The target is a prepilin-type N-terminal cleavage/methylation domain-containing protein from Brachymonas, possibly just one domain of it.

Target sequence: MTASSSRSSKRSPGFTLLELLVALSLIATLSSWAYPAYQRHLLQGQLTSIRLALSELLLRESAWRNSQPDYARFAAGHAHVLLEGMVTPPGVMLGARRCQAPTADSPAPAASDCIEVFAQATATSASWRELSLDSLGQRRCQAEPDLRCWP

Starting binder sequence: GMTLEEFMRIIREAHGDDPDFLEFLEQLEEVLRRNAEEGFDPEEILDAAIFMYKEFLKRKAEAEAQ

Structure prediction before any mutation:
């Protein structure tokens, strides 16, 4: 017998074709259910990495502030010295800006007193647009309505 | 050096009416507007635009390789 392991049984071709169609249908059905769950898991891993990166950047801002009159502000995508040696997930750019006012009727905190670090998605297709964390502990997220960005 | 206006003109000419690019362009223009409102230096705003454009090209190349 040749080394061909592909030889089918002597069953009717119609029955063999049906078995193949059923198997493909089961694989397709399972994949359609499992794939969204896998994608959601990957997204949560990315969000965890982003949260860690924001926490690290905020720590670096605190150290910067010890020797500077104000926190460092810089646009996301700009190569600032505070970002040197940081590990960020691909598709993410980091920046730092003035803290937002705590209420609509309150002034925003001064740049010497508060800093907000933020991450922006570079891909239009991303489920999230922006995560932010400020030195007062406020956490914000701009994302699709069903996405929980912060634990 | 290169200005943000010159950069934007160059990339628009390079991509024309490519639907993927037009979608990217909407995102880019919103980021540029927010950066201007925040008062970042023009050099930083240009850096952000260049960074986003390089990421767009990388994603487009990866999608075409699939």
């Amino acid at each position: 017998m040749t080394a061909s392991s592909s030889r089918s049984s002597k069953r009717s071709p119609g029955f063999t074709l049906l078995e193949l169609l059923v198997a493909l249908s089961l694989i397709a059905t399972l994949s359609s259910w499992a794939y969204p769950a896998y994608q959601r898991h990957l997204l949560q891993g990315q969000l965890t990495s982003i949260r860690l990166a924001l926490s690290e950047l905020l720590l670096r801002e605190s150290a910067w502030r010890n020797s500077q009159p104000d926190y460092a502000r810089f646009a996301a995508g700009h190569a600032h010295v505070l970002l040197e040696g940081m590990v960020t997930p691909p598709g993410v750019m980091l920046g730092a800006r003035r803290c937002q006012a705590p209420t609509a009727d309150s002034p925003a905190p001064a740049a010497s007193d508060c800093i907000e670090v933020f991450a922006q998605a570079t891909a239009t297709s991303a489920s999230w647009r922006e995560l932010s964390l400020d030195s007062l502990g406020q956490r914000r997220c701009q994302a699709e309505p069903d996405l929980r960005c912060w634990p | 050096g290169m200005t943000l206006e010159e950069f934007m003109r160059i990339i628009r000419e390079a991509h024309g009416d490519d639907p993927d690019f037009l979608e990217f362009l909407e995102q880019l223009e919103e980021v540029l507007r927010r950066n201007a409102e925040e008062g970042f230096d023009p050099e930083e705003i240009l850096d952000a635009a260049i960074f986003m454009y390089k990421e767009f090209l990388k994603r487009k190349a990866e999608a075409e390789a699939q």

All structures and binding effects described here are computed, not measured.

## Trial 1: F40L

What happens with F40L, in the binder loop between helices 2 and 3?

Prediction: The mutation is predicted to destabilize the complex greatly. F40 rests against target R73, F74 and A75, whereas the leucine variant has no reliable docked position. Leucine is hydrophobic too, so the site probably needs the size or flat face of the ring.

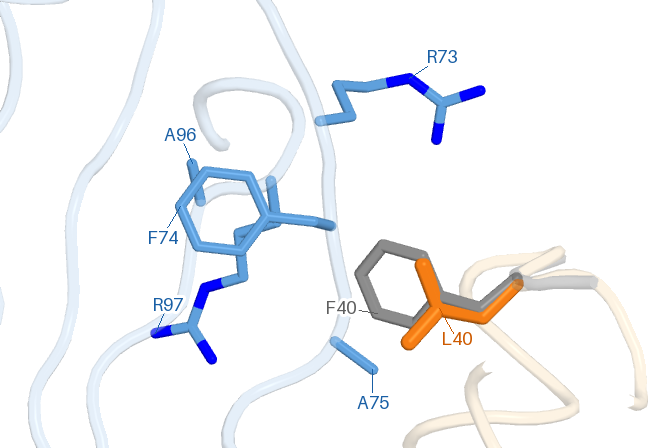
F40L overlaid on the parent's pose near target R73, F74 and A75, with the old side chain gray, the new one orange and target residues blue. In every panel, a dashed line is a polar contact in that particular model; some don't hold up in repeat predictions, and the text doesn't count them.

## Trial 2: E23D

How does E23D, a shorter acid on binder helix 2, compare with the parent sequence?

Prediction: Predicted binding is about the same. E23 lies against target T124, which aspartate only grazes. Binder Q27 also trades its hydrogen bond to the T124 side chain for packing. These small rearrangements seem to cost little.

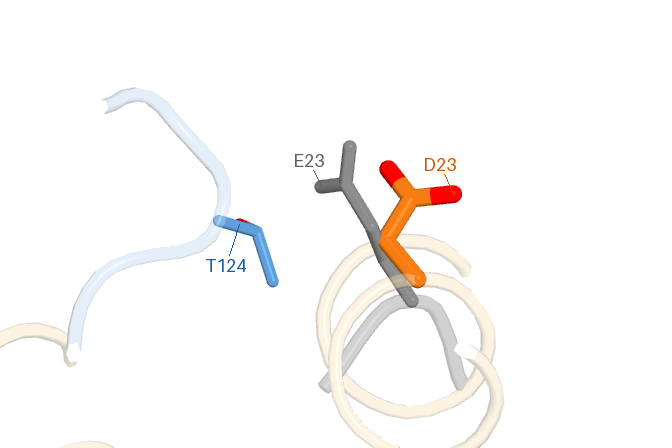
E23D beside target T124.

## Trial 3: V31Q

What does V31Q, a polar replacement on binder helix 2, do?

Prediction: The effect is computed to be roughly neutral. Valine just brushes target Q120, while glutamine hydrogen-bonds to it, and binder Q27 gains a bond to the target T122 backbone. New hydrogen bonds may only repay the cost of taking polar groups out of water.

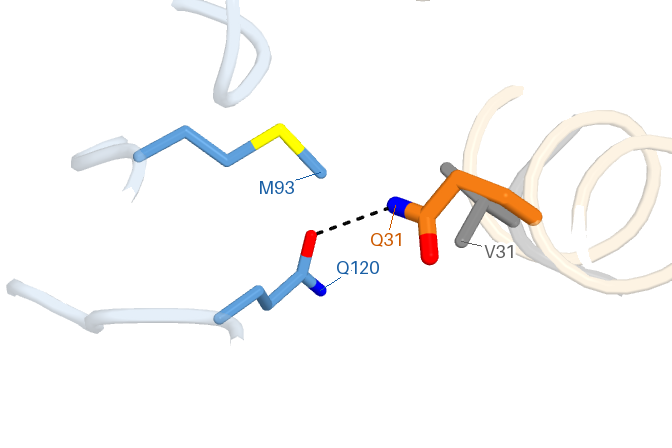
V31Q with target M93 and Q120.

## Trial 4: M52Y

How does the binder fare with M52Y, on helix 3?

Prediction: It is predicted to bind far worse. M52 nestles against target M93, but with tyrosine the complex cannot be modelled with confidence. A flexible methionine can mold itself to its neighbor, and a rigid, bulky ring presumably fits less easily.

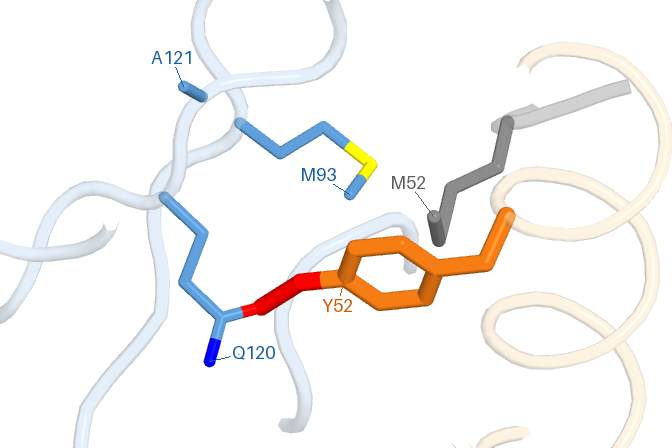
M52Y with target M93, Q120 and A121.

## Trial 5: F40A

What follows from F40A, which trims the binder's loop residue to a methyl group?

Prediction: This is expected to hurt badly. The ring that covered target R73, F74 and A75 is gone, and no dependable binding arrangement emerges. Together with F40L, this suggests that smaller aliphatic groups cannot stand in for phenylalanine.

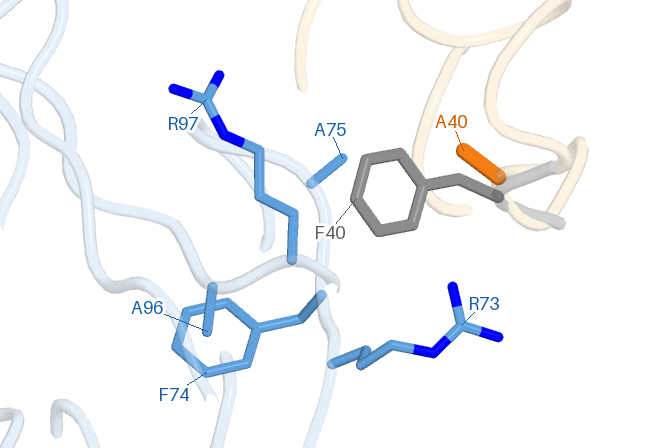
F40A overlaid on the parent's pose near target R73, F74 and A75.

## Trial 6: E44H

What is the effect of E44H, early in binder helix 3?

Prediction: Predicted binding is much weaker. E44 lies along target F74 and H78 and hydrogen-bonds to the A75 backbone. With histidine, the binder's placement becomes uncertain. Although polar, its ring probably cannot reproduce the reach and charge of glutamate.

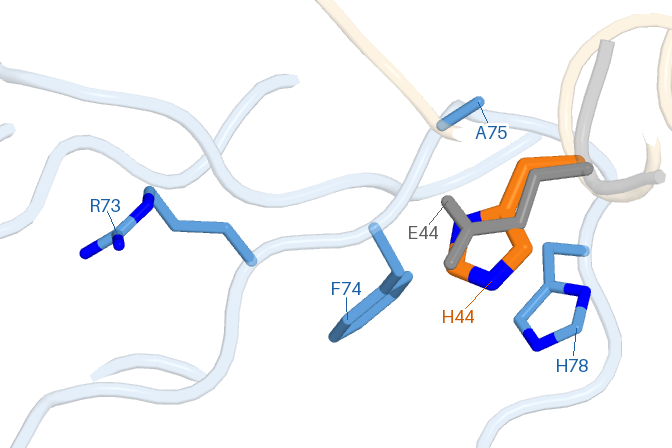
E44H with target F74, A75 and H78.

## Trial 7: E23K

What does reversing a charge on binder helix 2 with E23K do?

Prediction: The mutation is computed to be unfavorable. Lysine makes only glancing contact with target T124, and binder Q27 swaps its bond to that side chain for packing. E23D makes the same changes at no clear cost, so contacts do not explain the difference. The positive charge may be responsible.

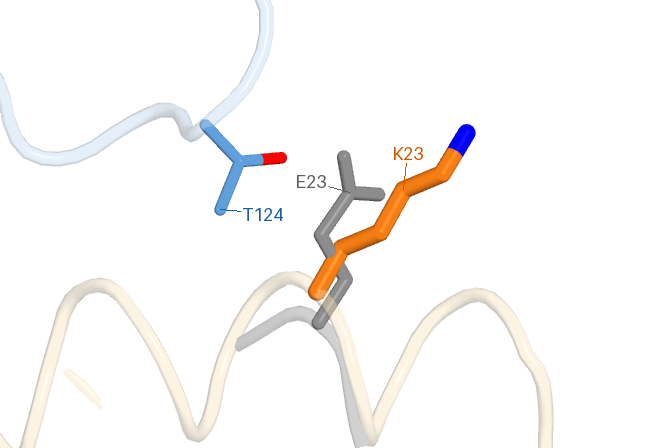
E23K beside target T124.

## Trial 8: V31I

How does V31I, one extra carbon on binder helix 2, affect the complex?

Prediction: It is predicted to stabilize the complex. Isoleucine keeps valine's light touch on target Q120 and also just reaches M93. Since glutamine is neutral here, a little more nonpolar bulk may be worth more than a hydrogen bond, though the new contact is faint. V31I joins the parent sequence.

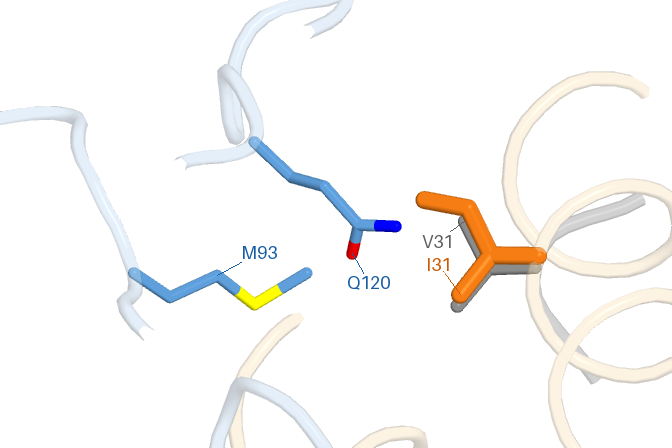
V31I with target M93 and Q120.

## Trial 9: E55Y

What comes of E55Y, farther along binder helix 3?

Prediction: The variant is predicted to bind much worse. Glutamate sits against target T122, and tyrosine extends that contact to G91 and A123. However, binder R59 loses its bond to the T122 backbone, and binder F40 loses its packing on target R73 and R97. The ring may gain local contact by shifting the binder as a whole.

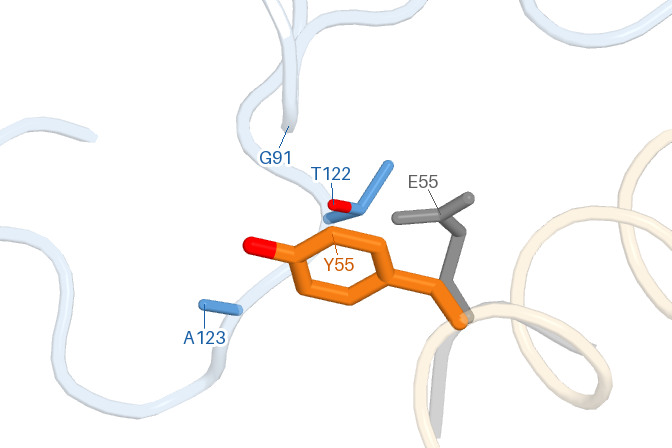
E55Y with target G91, T122 and A123.

## Trial 10: F24L

How does F24L, on binder helix 2, compare?

Prediction: It is computed to be strongly unfavorable. Both side chains merely skim target T124. Binder E23 gains a hydrogen bond to T124 and binder M52 gains packing on target T122, but binder Q27 loses its bond to the T124 backbone. These exchanges hardly explain so large an effect. F24 may instead support the binder's own helix packing.

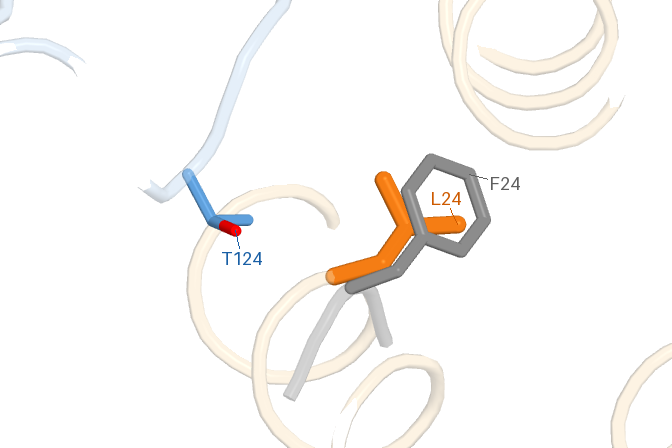
F24L beside target T124.

## Trial 11: E55V

What does a small, branched residue do on binder helix 3, in E55V?

Prediction: The change is expected to hurt severely. Glutamate leans on target T122, while valine leaves the model without a trustworthy pose. Valine suits helices poorly, but tyrosine also fares badly, so losing the acid may be the shared problem.

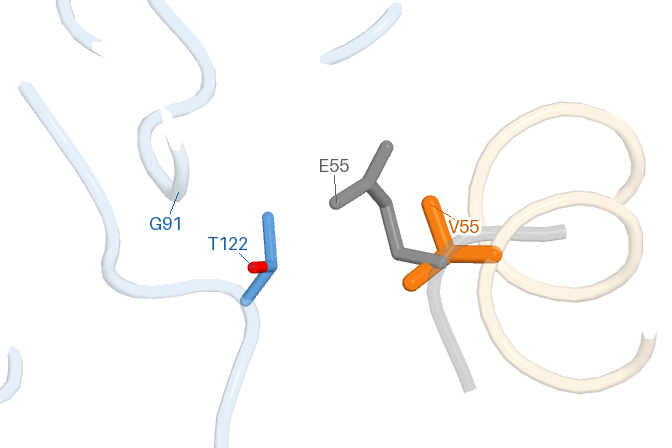
E55V with target G91 and T122.

## Trial 12: E44L

What happens when E44L makes this binder helix 3 position nonpolar?

Prediction: Predicted binding is far weaker, and the variant has no well-defined docking. Leucine could in principle pack on target F74 and H78, but its side chain cannot replace glutamate's hydrogen bond to the A75 backbone. Taken with E44H, this points to a need for the carboxylate.

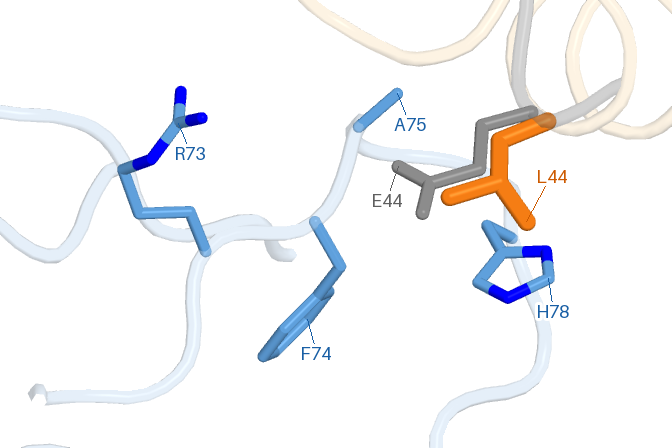
E44L overlaid on the parent's pose near target F74, A75 and H78.

## Trial 13: A48T

What is the result of A48T, in the middle of binder helix 3?

Prediction: The mutation is expected to help. Alanine scarcely reaches target A76 and G77. Threonine hydrogen-bonds to the A76 backbone and packs against target M93. Its hydroxyl and methyl groups seem well matched to a spot with both polar and greasy neighbors. The parent sequence now carries V31I+A48T.

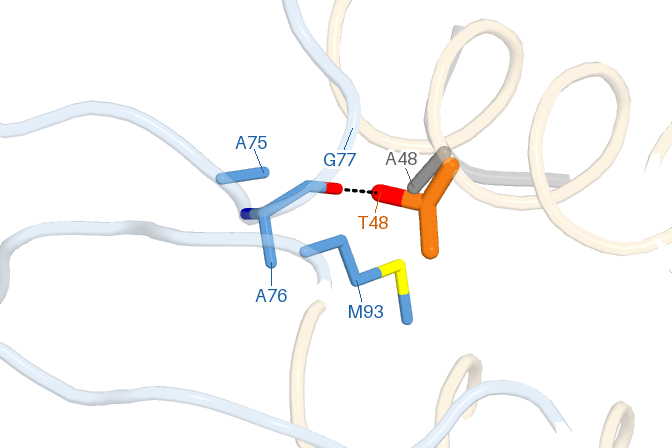
A48T with target A76, G77 and M93.

## Trial 14: E55L

How does the helix-friendly leucine of E55L fare on binder helix 3?

Prediction: It is predicted to destabilize the complex greatly. Leucine still contacts target T122, as glutamate does, but binder F51 loses its packing there and binder E44 loses contact with target F74. Tyrosine, valine and leucine differ in shape yet are all costly, suggesting that glutamate's charge or polarity matters.

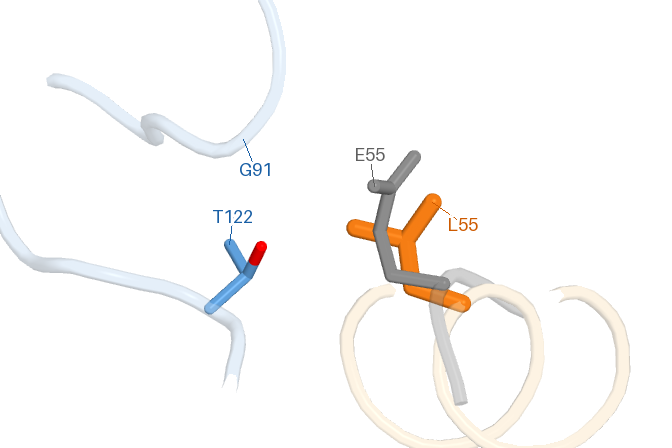
E55L with target G91 and T122.

## Trial 15: Q27Y

What does Q27Y, an aromatic residue on binder helix 2, do?

Prediction: Predicted binding is stronger. Q27 hydrogen-bonds to the backbone of target A121 and T124 and packs on T124. Tyrosine keeps only the A121 bond but spreads across target A121, T122, A123, T124 and R129. That broad surface apparently outweighs the lost bond, along with the lost packing of binder E23 on target T124 and binder I31 on target M93. Q27Y is carried forward.

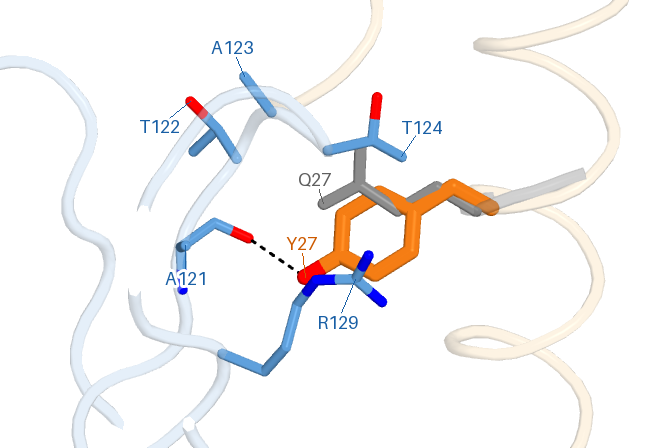
Q27Y with target A121, T122, A123, T124 and R129.

## Trial 16: D47Y

What does an aromatic residue do on binder helix 3, in D47Y?

Prediction: The variant is predicted to bind far worse. D47 both packs on and hydrogen-bonds to target H78, while tyrosine keeps only the packing. Binder E44 also loses its contacts with target F74, A75 and H78. The large ring probably disturbs the fit of both acids' shared site.

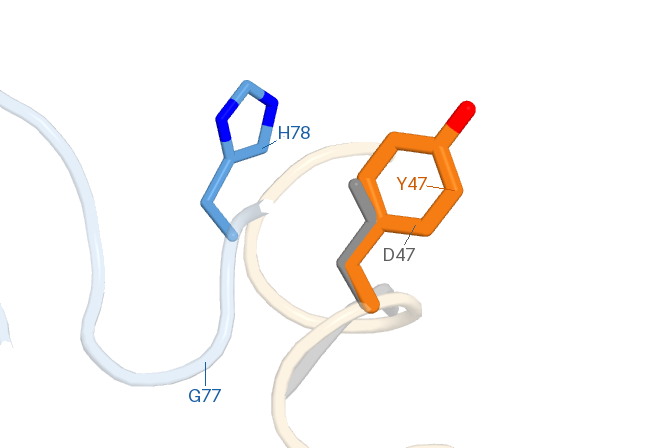
D47Y with target G77 and H78.

## What the predictions favor

The best design carries Q27Y+V31I+A48T. It is predicted to bind far better than the starting binder, with a confidently modelled interface.

Final binder sequence: GMTLEEFMRIIREAHGDDPDFLEFLEYLEEILRRNAEEGFDPEEILDTAIFMYKEFLKRKAEAEAQ

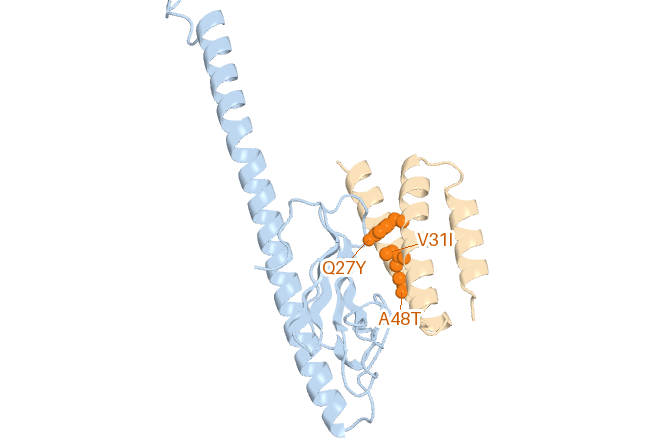
The final complex, with the target pale blue, the binder pale orange and side chains that differ from the start as orange spheres.

Along the target loop from R73 to H78, the predictions favor phenylalanine at binder position 40, glutamate at 44 to bond with the A75 backbone, and aspartate at 47 to bond with H78. Near target M93, they favor threonine at binder position 48, flexible methionine at 52 and isoleucine at 31. Around target A121 to T124, they favor tyrosine at binder position 27, glutamate at 55 and an acid at 23. Binder R34, E38, F51 and R59 also contact the target, but remain untested.

The predictions argue against shrinking binder F24 or F40, making position 23 positive, putting tyrosine at 47 or 52, and replacing E44 or E55 with rings or hydrophobic groups. Added bulk is favored where it extends contact with the target while leaving the binder's hold on the R73 to H78 loop intact.